# Which mutations suit a minibinder against an Idiomarina HPt domain?

Target, the HPt domain from Idiomarina: MAEKSAIDTELLQQYVDTLGVEGVNSTLATFDGIIQSYAQLLHQAAKSRNEDELRKQAHKVKGACGSVGLTELSKLMEKVEKDEWEWPVAERLLIEWADAVIPHRRQIDAWLAEHH

Starting minibinder: NLETDAEIVATVDELIDAAEKSGKGIGKPLLKLAIGLFEFQFGDDKDRSDINVDNPLDDLIDYFDRKAKKVSDPTVKRIYRRIRDAYKVLRAQ

Predicted complex (target, then binder):
């Protein structure tokens, strides 16, 4: 069975090597401060059935998540941005993303605690 | 809101600073991080280009030069120019 990784530890290690753990935590605090507005923008686009707006916001969320090493969250947003889907599928992807945000983000903290 | 925008810009400026001080191998991912955070708040909704750490540096320089020329907001223009110039610093290494 192929192992599925929620976070990109190679990328995070590169960040730690340059910024230190404290610098990574500061950057993540900025990400954390805006993550709820990400969820709201996605939700509002889906609620209004605005496909073009949903795909635009998914593109931005994909980039932000990928940049901090949240690879599975980024992959979910890539599907929302680029796949051909009907609304029930798009809504399921959004629920999956929303449910995964906190536990995957916590994996970064757990990893940082082990790799001072 | 304006406080959140300022916080994002400050974080992005610090990441660009760190990238310019780093070697090419570490500076590229730091710039991608800066780009990812910046594009969420300030990105053009109609530009859905994917930025990869492996893109040729000349292509990235040209890309961000063009993005800076297309925008009128001085903060956005400044940051795109900083990113362009940071890639030039990495290329010169």
């Amino acid at each position: 069975m192929a192992e599925k990784s929620a976070i990109d530890t190679e990328l995070l290690q590169q960040y730690v090597d340059t910024l230190g753990v404290e610098g990574v935590n500061s950057t993540l605090a900025t990400f954390d401060g805006i993550i709820q507005s990400y969820a709201q923008l996605l939700h509002q686009a889906a609620k209004s059935r605005n496909e073009d707006e949903l795909r635009k916001q998914a593109h931005k969320v994909k980039g932000a998540c990928g940049s901090v090493g949240l690879t599975e969250l980024s992959k979910l947003m890539e599907k929302v941005e680029k796949d051909e889907w009907e609304w029930p599928v798009a809504e399921r992807l959004l629920i999956e993303w929303a449910d995964a945000v906190i536990p995957h983000r916590r994996q970064i903290d757990a990893w940082l605690a082990e790799h001072h | 809101n304006l406080e959140t925008d300022a916080e994002i810009v400050a974080t992005v400026d610090e990441l660009i600073d760190a990238a310019e001080k780093s070697g090419k191998g570490i500076g590229k991912p730091l710039l991608k991080l800066a780009i990812g955070l910046f594009e969420f708040q300030f990105g053009d909704d109609k530009d859905r280009s994917d930025i990869n750490v492996d893109n040729p540096l000349d292509d990235l320089i040209d890309y961000f030069d063009r993005k800076a020329k297309k925008v009128s907001d001085p903060t956005v223009k400044r940051i795109y120019r900083r990113i362009r110039d940071a890639y030039k610093v990495l290329r010169a290494q």

All structures and binding effects here are model predictions, so experiments might show something different.

## Mutant 1

Binder L33, in helix 2, rests against target Y15, T27, S67 and V68. What does L to N at position 33 do?

Prediction: It is expected to weaken binding greatly, so the starting design is kept. No reliable bound arrangement emerges, probably because a polar amide suits this largely nonpolar site poorly.

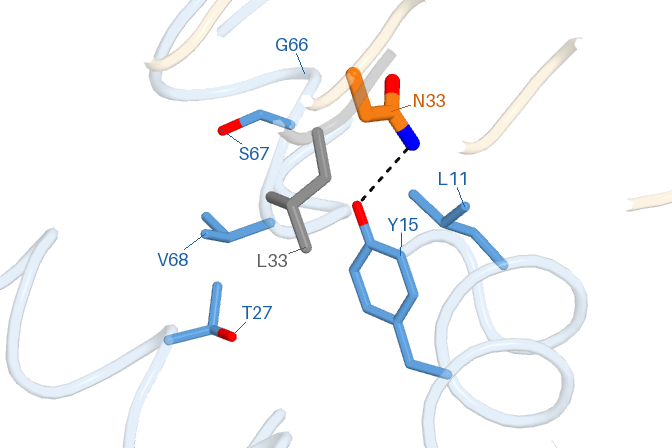
L to N at position 33 near target Y15, T27, S67 and V68, with the old side chain gray, the new one orange and target residues blue. Each close-up shows one of several predicted models, with close polar atoms joined by dashes; the text goes by what most predictions agree on, which may be fewer bonds.

## Mutant 2

Binder L30 contacts target Y15, T18 and L19, the G43 backbone hydrogen-bonds to target K60, and D50 forms salt bridges with target K62 and K82. What follows from L to Q at position 30, G to W at position 43 and D to E at position 50?

Prediction: The mutant is far inferior by the score and is dropped. It cannot be placed on the target with confidence. Lost hydrophobic contact or a crowded loop could be responsible, but the effects cannot be separated.

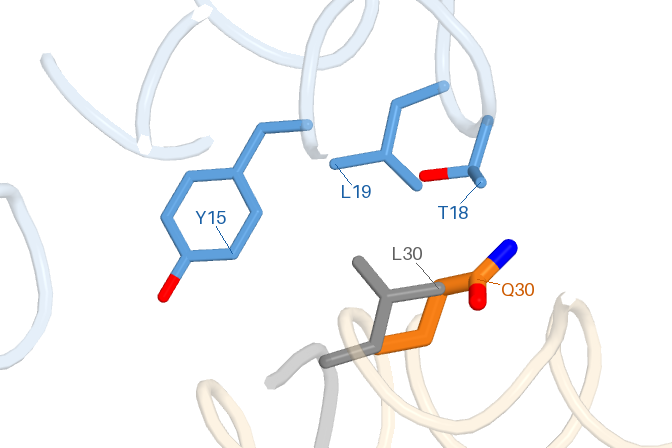
L to Q at position 30, with target Y15, T18 and L19.

## Mutant 3

Binder P29, in helix 2, only grazes target L11, Q14 and Y15. How does P to L at position 29 fare?

Prediction: This mutation is predicted to strengthen binding and gives the best design so far. L29 packs against target L11, and the binder's S49 backbone bonds to target H59, though L33 loses target V68. Leucine probably offers longer nonpolar reach and a more regular helix.

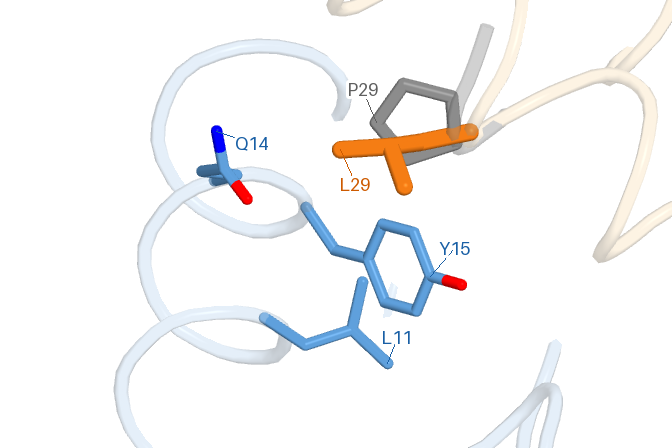
P to L at position 29, with target L11, Q14 and Y15.

## Mutant 4

Binder loop residue E3 has no lasting target contact, while I8 in helix 1 meets target T30 and I34. What about E to V at position 3 with I to V at position 8?

Prediction: Superior by the score, the pair is carried forward. V3 covers target G33 and I34, V8 retains both partners, and binder F40 gains target F31. Extra nonpolar cover around I34 may explain the gain, though neither mutation is tested alone.

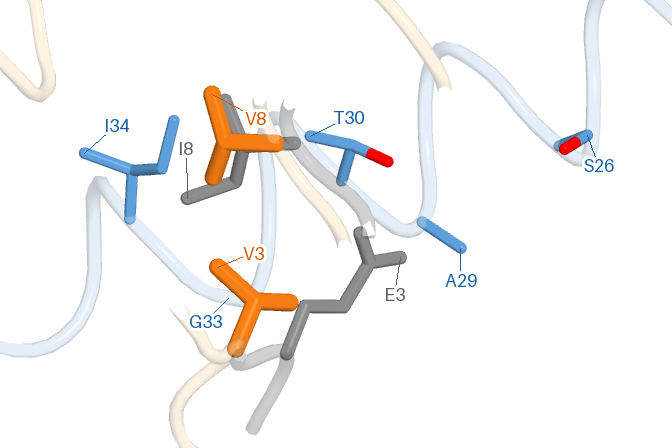
E to V at position 3 and I to V at position 8, with target T30, G33 and I34.

## Mutant 5

In the binder's loops, L2 brushes target G33 and Q36, and R48 lies along target R55, K56 and H59, bonding to the R55 backbone. What comes of L to G at position 2 and R to D at position 48?

Prediction: Modelled binding weakens, and neither is kept. The G2 backbone bonds to target Q36, but D48 has no stable partner and binder D50 loses its bridge to target K82. Aspartate may be too short to replace arginine here.

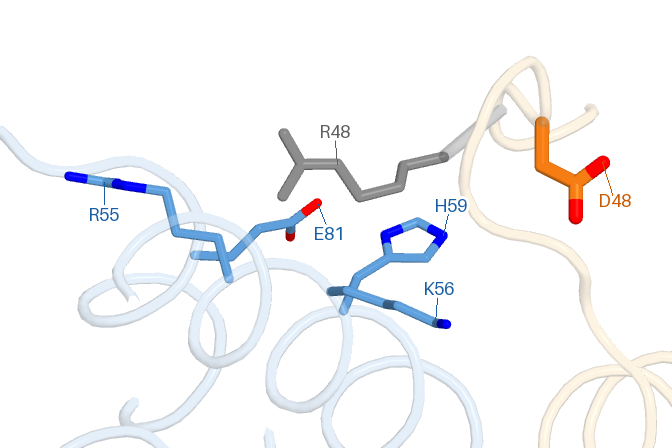
R to D at position 48, with target R55, K56, H59 and E81.

## Mutant 6

Binder loop residue D44 has no regular target partner, whereas D50 pairs with target K62 and K82, close to E81. What happens with D to Y at position 44 and D to W at position 50?

Prediction: The result is far inferior by the score to the best design so far. Y44 remains unengaged, and W50 lies against target G63 and A64. That packing probably cannot make up for the lost salt bridges.

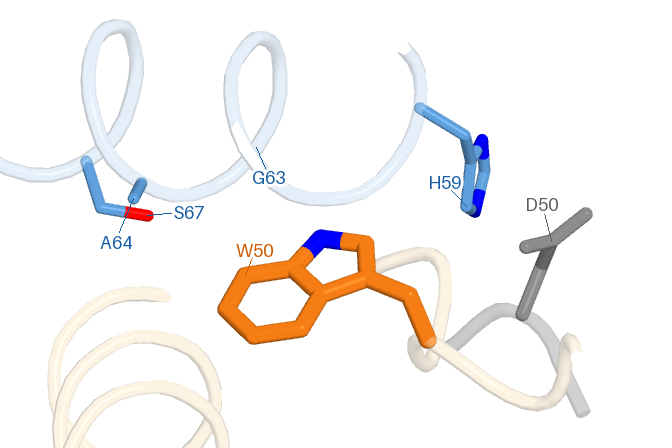
D to W at position 50, with target G63 and A64 and the old binder overlaid on the new pose.

## Mutant 7

In binder helix 2, K32 has a backbone hydrogen bond with target S67, and G36 skims target G63, A64 and S67. How do K to A at position 32 and G to D at position 36 affect binding?

Prediction: They are predicted to weaken it sharply and are discarded. A32 hardly reaches target S67, while D36 presses on G63 and S67 and bonds to the latter. Burying a charge in this narrow space may cost more than the bond returns.

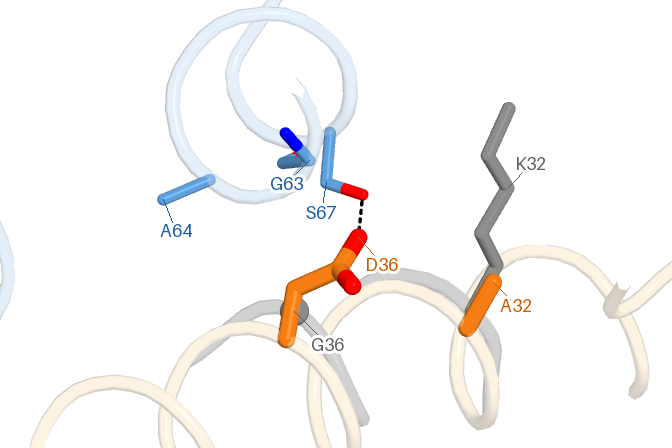
K to A at position 32 and G to D at position 36, with target G63, A64 and S67.

## Mutant 8

Further along helix 2, binder E39 lightly touches target K60, and Q41 contacts target I34. What do E to R at position 39 and Q to V at position 41 bring?

Prediction: The mutant is inferior by the score and is set aside. R39 grazes target H59 and K60, and V41 keeps I34. A positive charge near K60 may be unfavorable, even though binder D45 gains a salt bridge to it.

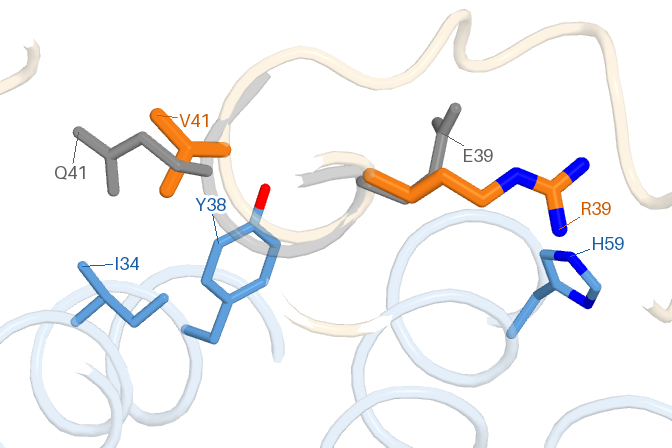
E to R at position 39 and Q to V at position 41, with target I34, Y38 and H59.

## Mutant 9

Binder K32 and loop residue S49 make backbone hydrogen bonds with target S67 and H59, respectively. What is the effect of K to V at position 32 and S to R at position 49?

Prediction: Together they are predicted to strengthen binding, making this the best design so far. V32 only brushes target S67, and R49 preserves the bond to H59. Some packing is lost elsewhere, so the contacts do not explain the gain.

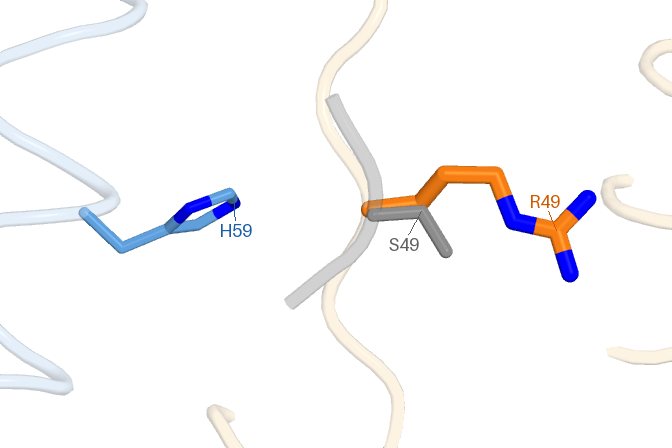
S to R at position 49, with target H59.

## Mutant 10

Binder F40, in helix 2, nestles among target F31, I34, I35, Y38, V61 and A64, and loop residue D45 leans on target K56. How about F to I at position 40 and D to W at position 45?

Prediction: Computed binding is about unchanged, and neither is adopted. I40 occupies much the same pocket and keeps the backbone bond to target Y38, while W45 still meets K56. The pocket apparently does not require an aromatic ring.

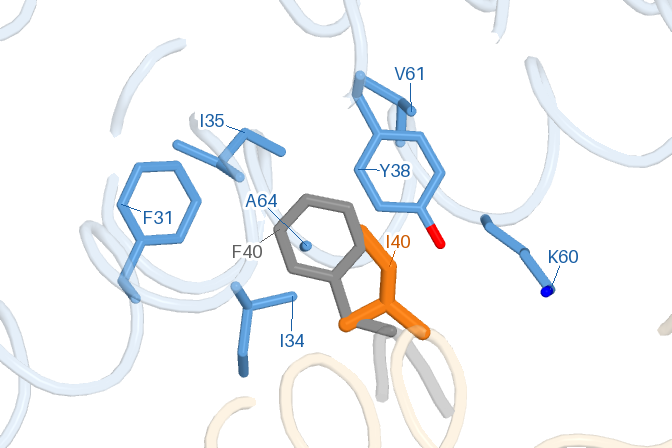
F to I at position 40, with target F31, I34, Y38, V61 and A64.

## Mutant 11

Binder V8 touches target T30 and I34, Q41 also touches I34, and the R49 backbone bonds to target H59. What results from V to T at position 8, Q to W at position 41 and R to T at position 49?

Prediction: This set is inferior by the score and is not retained. W41 and T49 preserve the old contacts, but T8 barely reaches target T30, and both it and binder V3 lose I34. Added polarity at position 8 is a plausible cause.

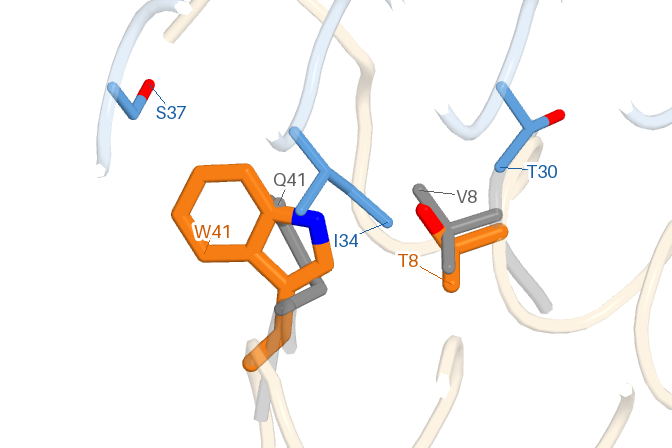
V to T at position 8 and Q to W at position 41, with target T30, I34 and S37.

## Mutant 12

With binder V8 seated on target T30 and I34, what does V to M at position 8 do alone?

Prediction: Methionine is predicted to weaken binding, so valine stays. M8 has the same partners, but binder F40 loses target F31 and Q41 loses target I34. The longer side chain may disturb nearby packing.

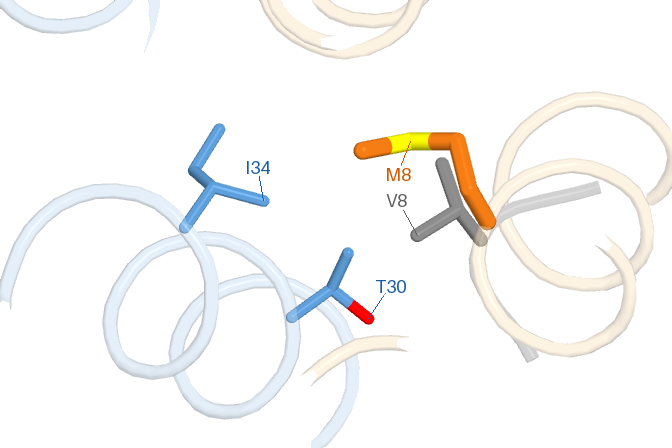
V to M at position 8, with target T30 and I34.

## Mutant 13

Binder L33 contacts target Y15, T27 and S67, D45 contacts target K56, and R48 contacts target K56 and H59. What follows L to S at position 33, D to Y at position 45 and R to T at position 48?

Prediction: Modelled binding weakens greatly, and all are dropped. S33 hydrogen-bonds to target Y15 and S67 but loses T27, Y45 meets target K60, and T48 skims target H59 and E81. As with asparagine, polarity at 33 seems a poor substitute for leucine, though the loop mutations may contribute.

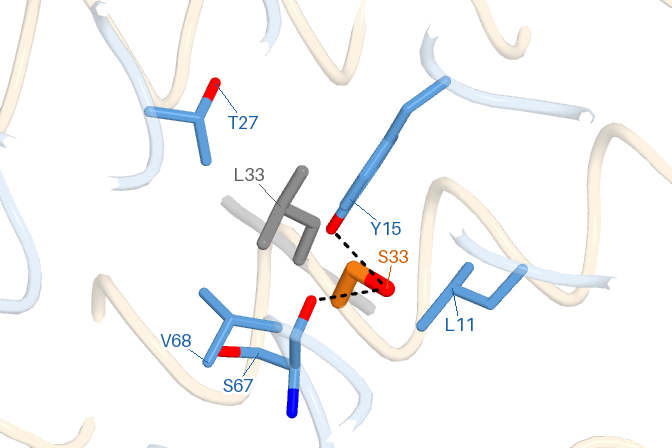
L to S at position 33, with target Y15, T27 and S67.

## Mutant 14

Binder V32 grazes target S67, F40 fills the pocket around target F31 and I34, and the R49 backbone bonds to target H59. How do V to W at position 32, F to A at position 40 and R to Y at position 49 fare?

Prediction: The mutant is superior by the score and becomes the best design so far. W32 spans target L11, G66 and S67. A40 gives up the pocket but keeps its backbone bond to target Y38, as Y49 does to H59. Binder T11, L33 and L37 gain target T27, V68 and I34, respectively. Tryptophan's broad surface and a reseated helix may both help.

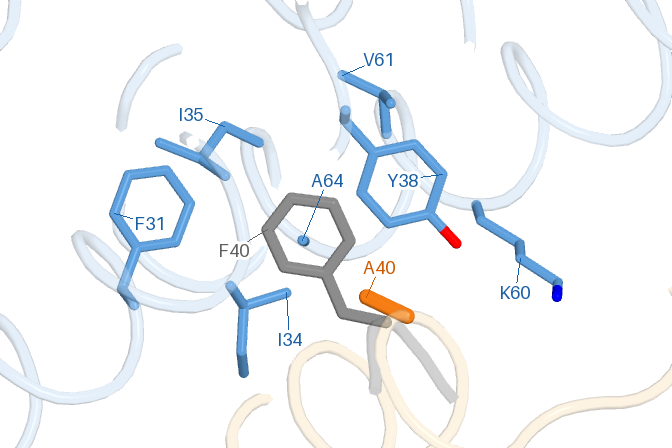
F to A at position 40, with target F31, I34, Y38 and V61.

## Mutant 15

Binder W32 covers target L11, G66 and S67, while A40 offers only its backbone bond to target Y38. What happens with W to T at position 32 and A to W at position 40?

Prediction: The pair is predicted to weaken binding and is discarded. W40 fills the pocket but loses the Y38 bond, T32 scarcely meets target S67, and binder L33 loses target V68. Bulk appears more useful at 32 than at 40.

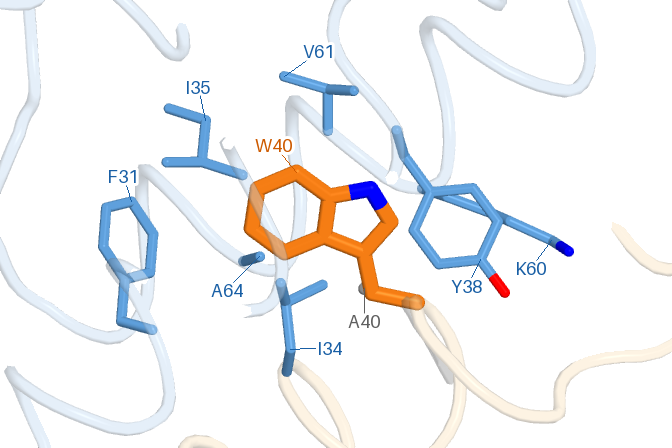
A to W at position 40, with target F31, I34, Y38 and V61.

## Mutant 16

Binder L2 brushes target Q36, and L29 rests on target L11 and Q14. What comes of L to F at position 2 and L to Y at position 29?

Prediction: The mutant is roughly level by the score, so both leucines stay. Each ring keeps the same partners, suggesting that extra size adds little here.

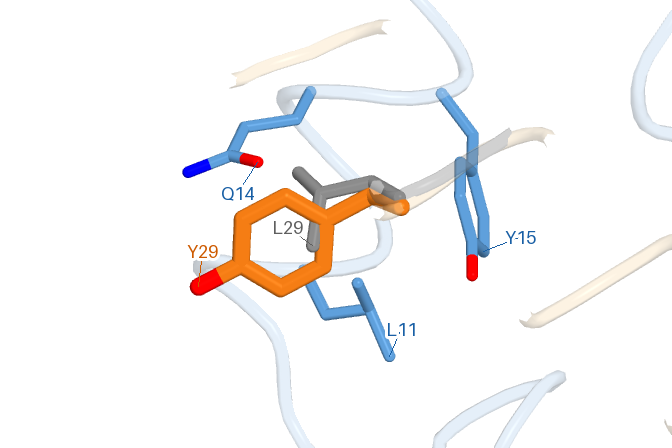
L to Y at position 29, with target L11, Q14 and Y15.

## Mutant 17

Binder Y49 hydrogen-bonds through its backbone to target H59. What does Y to T at position 49 do?

Prediction: Expected binding hardly changes, and tyrosine is kept. T49 makes the same backbone bond, which probably explains why the side chain matters little in this swap.

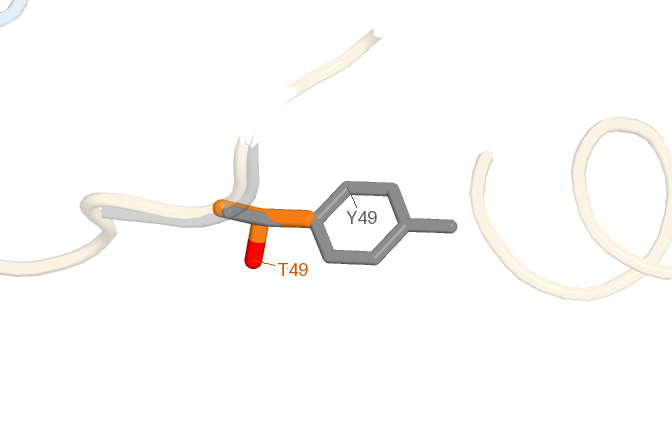
Y to T at position 49, with no target residue near enough to draw.

## Mutant 18

Binder V3 contacts target G33 and I34, L15 in helix 1 contacts target L19, and Q41 grazes target I34. What about V to I at position 3, L to A at position 15 and Q to M at position 41?

Prediction: The mutant is comparable by the score and is not adopted. I3 and M41 match the old contacts, while A15 loses target L19. That contact may be dispensable, or offset by binder L30 gaining target T18.

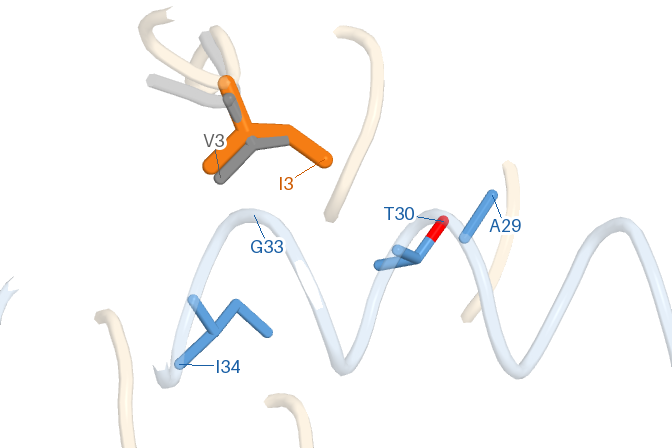
V to I at position 3, with target G33 and I34.

## What does this target want from a binder?

The best design overall is mutant 14: NLVTDAEVVATVDELIDAAEKSGKGIGKLLLWLAIGLFEAQFGDDKDRYDINVDNPLDDLIDYFDRKAKKVSDPTVKRIYRRIRDAYKVLRAQ

Far superior to the start by the score, it carries V3, V8, L29, W32, A40 and Y49, and its interface is predicted with confidence.

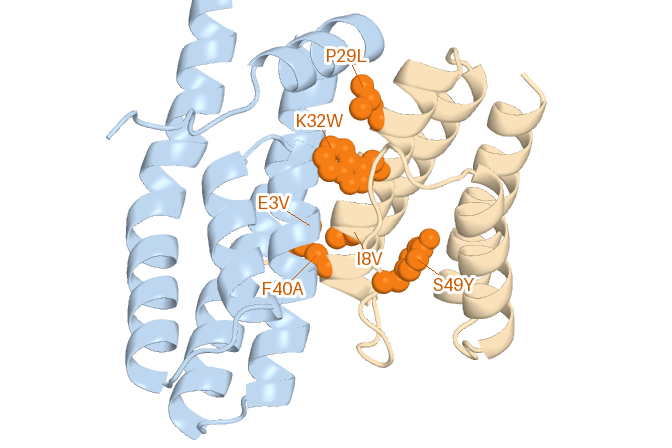
The final complex, with the target pale blue, the binder pale orange and side chains that differ from the start as orange spheres.

The predictions favor a hydrophobic face on binder helix 2. Leucine at 33 is central, with L29, L30 and W32 extending the cover over target L11, Y15, L19 and S67, and L37 meeting target F31 and I34. Branched nonpolar residues at binder positions 3 and 8 suit the patch around target I34. Alongside W32, alanine suffices at 40.

In the binder's loop, the predictions favor a long arginine at 48 against target R55, K56 and H59, and aspartate at 50 for target K62 and K82. Binder positions 40, 43 and 49 supply backbone hydrogen bonds, and 49 accepts varied side chains.

The predictions argue against polar residues at binder position 33 and methionine at 8. Less directly, combined mutations warn against threonine at 8, glutamine at 30, aspartate at 36, arginine at 39, and replacing G43, R48 or D50.